Changing a minibinder against PqqD

The target is the pyrroloquinoline quinone biosynthesis protein PqqD from Rathayibacter.

Target sequence: MEYGASGLLTASSRAWRKAASIAVIEETSKVTLLELDHEESRPLVLTGSALAVWNEIDGVSSQEDIARHLAGAFNRGRAAILEDVSAFLVQLADAHIIVSAAEASVDAARRAS

Starting binder, 63 residues: LEELRREFRYSLEQLEKSLGLEPVPSKNSPFFEGVYGAKRPLTSSEREIKRKVKSLHDQIQAA

Predicted starting complex, target first:
Amino acid sequence: MEYGASGLLTASSRAWRKAASIAVIEETSKVTLLELDHEESRPLVLTGSALAVWNEIDGVSSQEDIARHLAGAFNRGRAAILEDVSAFLVQLADAHIIVSAAEASVDAARRAS
Amino acid sequence: LEELRREFRYSLEQLEKSLGLEPVPSKNSPFFEGVYGAKRPLTSSEREIKRKVKSLHDQIQAA
Repeated sequence: MEYGASGLLTASSRAWRKAASIAVIEETSKVTLLELDHEESRPLVLTGSALAVWNEIDGVSSQEDIARHLAGAFNRGRAAILEDVSAFLVQLADAHIIVSAAEASVDAARRAS
Repeated sequence: LEELRREFRYSLEQLEKSLGLEPVPSKNSPFFEGVYGAKRPLTSSEREIKRKVKSLHDQIQAA
């Protein structure tokens, strides 16, 4: 299948989704995460700013969308927040906590609308 | 199913307590905080607990 518009769906414009292989315990002010398919994976607990980013990961929001939402909440420059959010999302992806939603998120975004 | 969920939480909590999660610095920004993680790899016994968490997770998902 070809792209509907050439080159628009590069990795940098794609959304992220939470991996299906994570154990999650949600509490009022924190989330506890453990990725279950990789032997080297270790538990993480997210609070504060990190929890805010985690709650924005929905399989359809891009890192730019997430940064825009958080910039409003924290009254800070969108570019600076985007840099921080992007680095955090890479960290989660490296830990196998999130995955690119390229195959699923394009279709999921259509269904969610 | 409630018994499975209780055992799941207990097992995950055991793992967390054994590792002793600590703040992880943000790669690029001191503004961005709130990540706590393990500073070392899991021991063999901690890997066994993790496998139990995975088994319980899979059973809960199938329910």

All structures here are predicted, and every effect comes from comparing computed interfaces rather than from measurement.

1. In this binder, F32M, L42M and H57F together leave predicted binding about the same. In the loop, Met32 keeps target Phe88 and reaches Gln91 but gives up Ser49, Ala50, Val53 and Asp84. On the second helix, Phe57 trades a hydrogen bond to target Ile22 for packing against it. The start remains the running best.

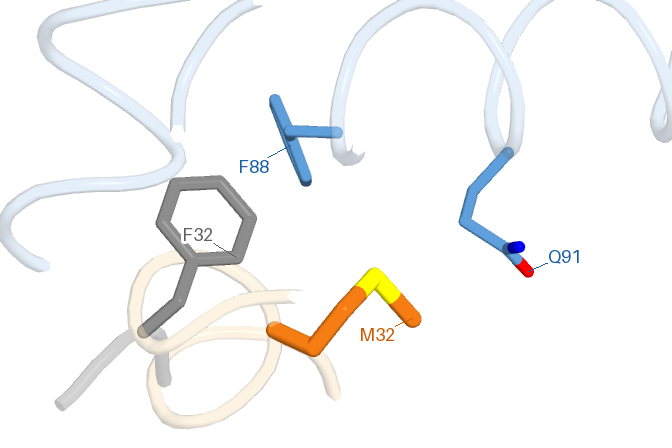
F32M beside target Phe88 and Gln91, with the old binder laid onto the new pose, the old side chain gray, the new one orange and target residues blue. Here and below, any dashes link polar atoms that lie close in one sampled model; the text counts only contacts that most of the models share.

2. The L15Y and A38G mutant's affinity is estimated to be far lower than that of the running best. Tyr15, on the first helix, adds contact with target Leu34, while Gly38 loses its backbone hydrogen bond and most of its packing with target Arg42. Glycine may loosen the loop, though the bulkier tyrosine could also be responsible.

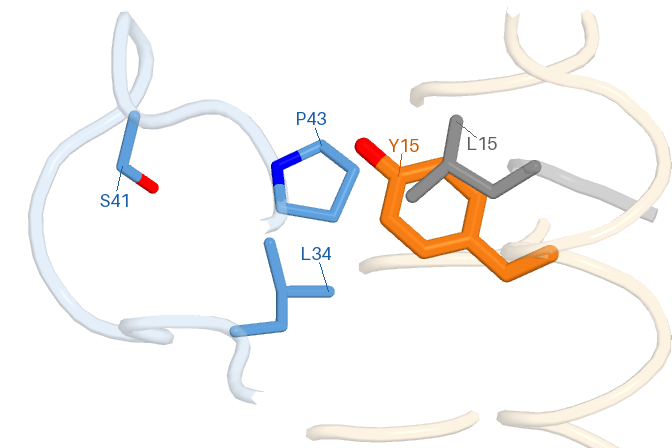
L15Y with target Leu34, Ser41 and Pro43.

3. Once F8L, Y36R and R40K are made, the binder is expected to grip about as tightly as the running best. Leu8 loses target Ile25 but keeps Ala23. Loop residues 36 and 40 still hydrogen-bond to target Val45 and Arg42 through their backbones, which may explain why new side chains are tolerated.

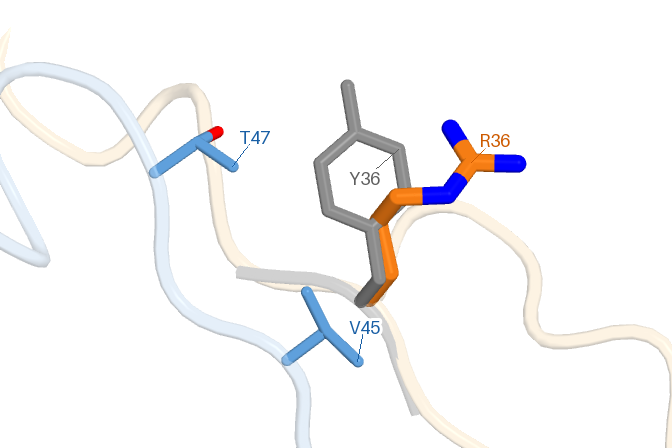
Y36R with target Val45 and Thr47.

4. Together, L21R and Y36E reduce predicted binding. The binder's Leu21 lies against target Pro43 and Val45; arginine loses the proline and brings a positive charge near target Lys30. Glu36 keeps its backbone bond, so position 21 is the more visible suspect.

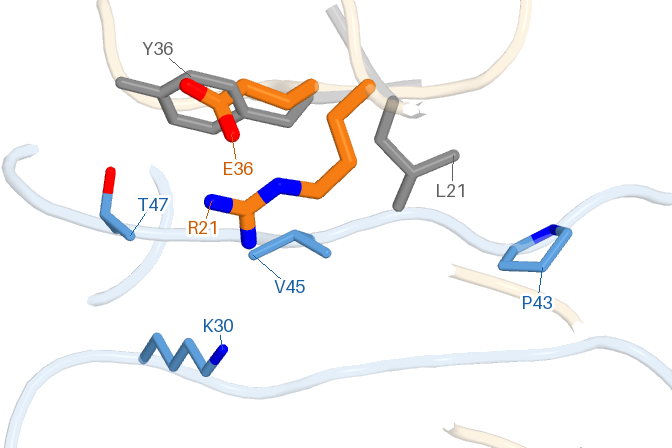
Y36E and L21R with target Lys30, Pro43, Val45 and Thr47.

5. The G34I and K50H mutant's estimated affinity falls below that of the running best. Ile34 gains hydrophobic contacts, but the backbone bonds from binder 34 to target Thr47 and from binder 36 to target Val45 disappear. A branched side chain may distort this stretch of loop. On the second helix, His50 also loses lysine's bond to the backbone of target Ser41.

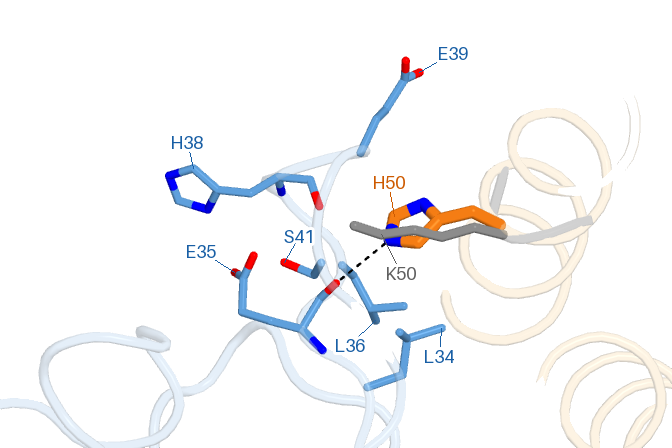
K50H with target Leu34, Glu35, His38 and Ser41.

6. With L12V and E33K, the binder should hold the target about as tightly as the running best, by prediction. The shorter Val12 keeps target Ile25 but releases Thr32 and Leu34, and Lys33 loses the backbone bond to target Ala50. New contacts from the binder's Leu15 and Glu16 may compensate.

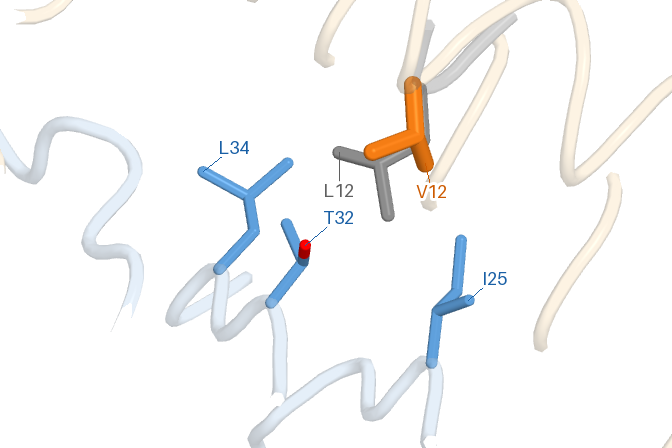
L12V with target Ile25, Thr32 and Leu34.

7. In this binder, E13K and F32P boost predicted binding. On the first helix, Glu13 has no steady partner, whereas Lys13 forms a salt bridge with target Glu27, despite nearby Lys30. Pro32 retains target Ser49, Ala50 and Phe88 and may stiffen the loop, while its neighbor Phe31 picks up target Val53. Both changes carry forward into the new running best.

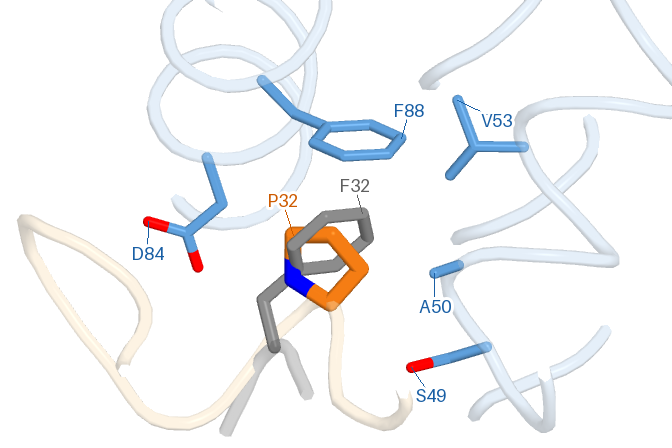
F32P with target Ser49, Ala50, Val53, Asp84 and Phe88.

8. For L21E with V35A, affinity is estimated to be far below that of the running best. Glu21 leaves target Pro43 and Val45 altogether. Val35 nestles against target Leu44, Leu46 and Phe88, whereas alanine only grazes this patch. Both changes strip away hydrophobic packing, the likely cause of the drop.

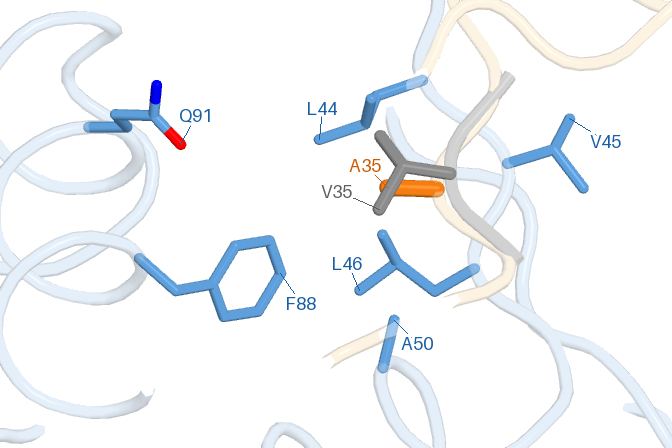
V35A with target Leu44, Leu46 and Phe88.

9. Once P32I and G34Y are made, the modelled grip is much looser than that of the running best. Ile32 exchanges target Ser49 for Asp84 and Val85. Tyr34 reaches target Leu44, Leu46 and Phe88 but, like isoleucine earlier, forfeits glycine's bonds to Thr47. Added bulk here seems a poor substitute for backbone pairing.

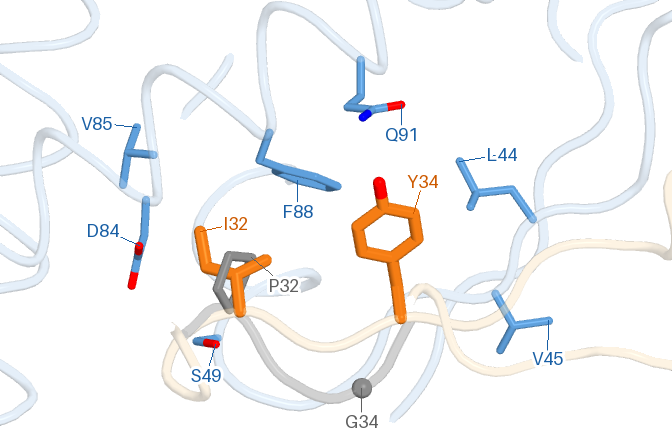
P32I and G34Y with target Leu44, Ser49, Asp84, Val85 and Phe88.

10. The pair L19H and K54E weakens predicted binding. His19 keeps target Pro43 and adds Arg42. On the second helix, Glu54 still rests on target Leu36, but lysine's salt bridge with Asp37 gives way to two neighboring negative charges, a plausible penalty.

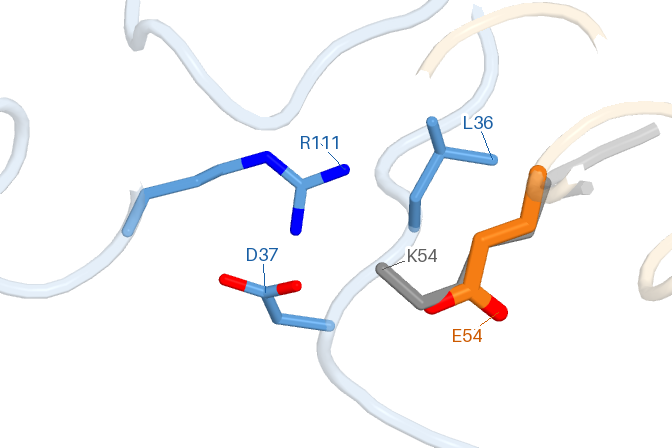
K54E with target Leu36 and Asp37.

11. The S29R, L42M and H57F mutant's affinity is estimated to exceed that of the running best. Arg29 replaces a hydrogen bond to target Asp84 with a salt bridge and also touches Ala87. Phe57 extends from target Leu36 to Ile22 and Ala23, while Met42 stays on Arg42. The latter two changes brought no net gain alongside F32M, which hints at arginine without isolating it. All three join the running best.

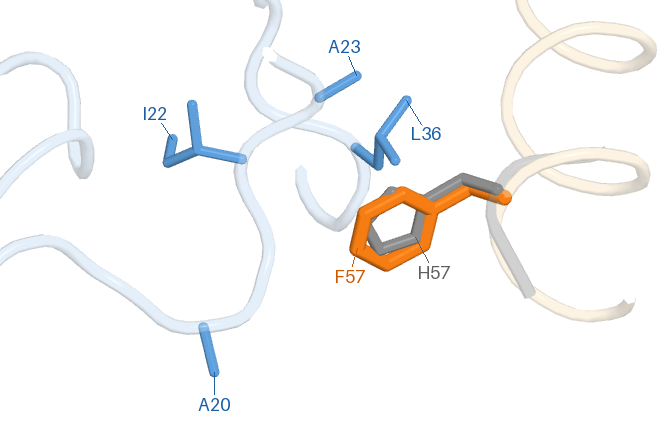
H57F with target Ile22, Ala23 and Leu36.

12. After E16A and L21K, the binder is predicted to grip more loosely than the running best. Ala16, on the first helix, cannot keep glutamate's salt bridge to target Lys30 or its hydrogen bond to Thr32. Lys21 sheds target Pro43 and Leu44 and sits near Lys30, so both changes appear to worsen the charge match there.

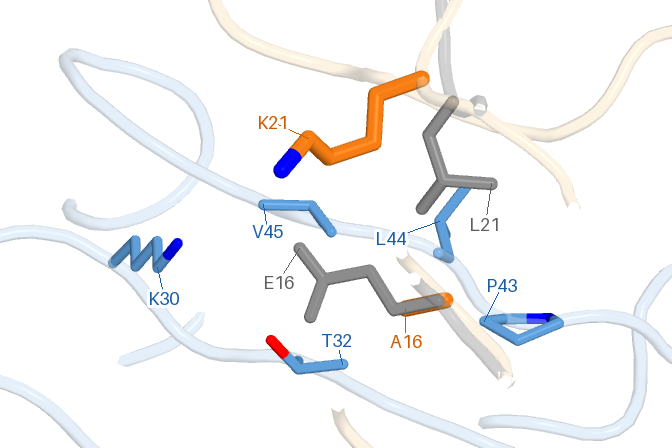
E16A and L21K with target Lys30, Thr32, Pro43, Leu44 and Val45.

13. In this binder, K13E and F31Y lower predicted binding. Restoring Glu13 turns the salt bridge with target Glu27 into a like-charge encounter. In the loop, Tyr31 loses phenylalanine's contacts with target Val53, Leu70, Phe74 and Val85, perhaps because its hydroxyl suits this nonpolar pocket poorly.

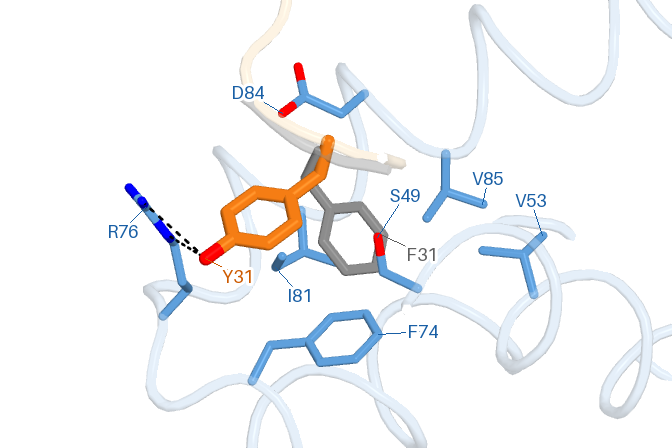
F31Y with target Val53, Phe74, Ile81 and Val85.

14. The F8L and P41L mutant's estimated affinity is higher than that of the running best. Leu8 only brushes target Ala23, where phenylalanine packs, and loop residue 41 hardly meets target Arg42 in either form. The binder's Phe57 gains target Ser21, but the contacts do not really explain the improvement. Both changes carry forward.

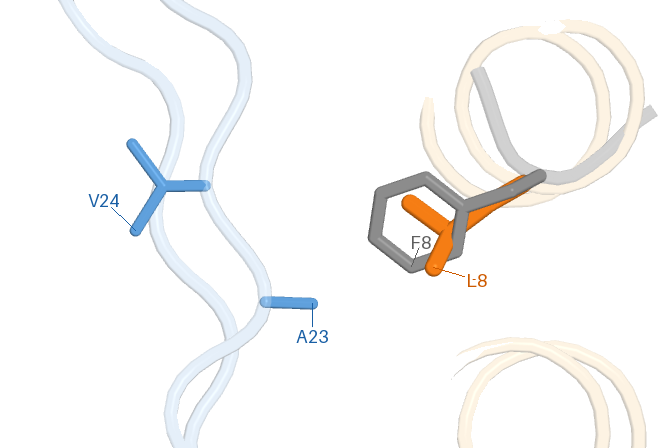
F8L with target Ala23 and Val24.

15. Once Y36G and K50F are made, the binder is expected to grip far more loosely than the running best. Gly36 keeps its backbone bond but loses tyrosine's packing on target Val45 and Thr47. Phe50 packs in place of lysine yet cannot donate hydrogen bonds to the backbone of target Glu35, His38, Glu39 and Ser41. Farther off, the binder's Arg29 loses its salt bridge.

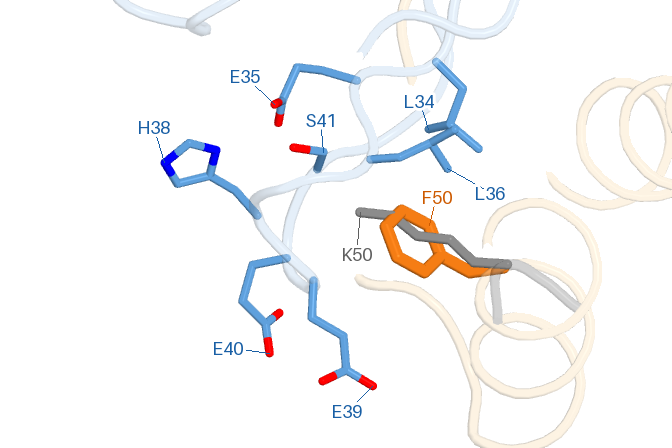
K50F with target Glu35, His38, Glu39 and Ser41.

16. Together, L21F and F31I reduce predicted binding. Phe21 remains hydrophobic but loses target Leu44. Ile31 keeps target Phe74 and Ile81 while losing Val53, Leu70 and Val85. With the tyrosine result, this suggests that the pocket rewards phenylalanine's shape as well as its nonpolar character.

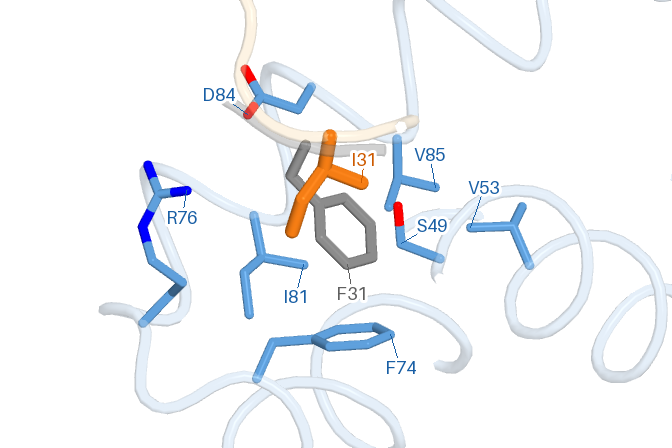
F31I with target Val53, Phe74, Ile81 and Val85.

The best design overall is mutant 14, which carries F8L, E13K, S29R, F32P, P41L, L42M and H57F. Its modelled interface is confident, and it is predicted to bind far better than the start.

Final binder: LEELRRELRYSLKQLEKSLGLEPVPSKNRPFPEGVYGAKRLMTSSEREIKRKVKSLFDQIQAA

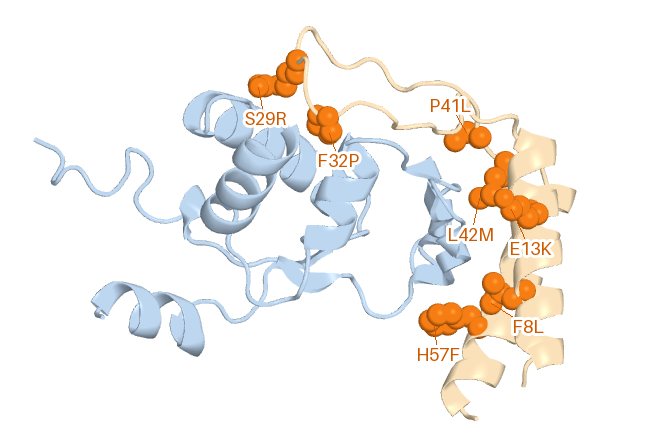
The final complex, with the target pale blue, the binder pale orange and side chains that differ from the start as orange spheres.

Every mutant combines changes, so preferences at single positions are inferences. The predictions favor a binder loop that puts Phe31 into the pocket lined by target Val53, Leu70, Phe74, Ile81 and Val85, with Pro32 against target Phe88. Gly34 and Tyr36 pair their backbones with target Thr47 and Val45, while Val35 and Leu21 cover the adjoining hydrophobic surface. On the second helix, Lys50 bonds to the backbone of the target loop between Glu35 and Ser41, and Phe57 covers target Ile22, Ala23 and Leu36.

Around these contacts, the predictions favor complementary charges: binder Lys13 with target Glu27, Glu16 with Lys30, Arg29 with Asp84 and Lys54 with Asp37. They disfavor reversing the charge at binder position 13 or 54, placing a charge at 21, adding bulk at 34, shrinking Val35, and replacing Phe31 or Lys50.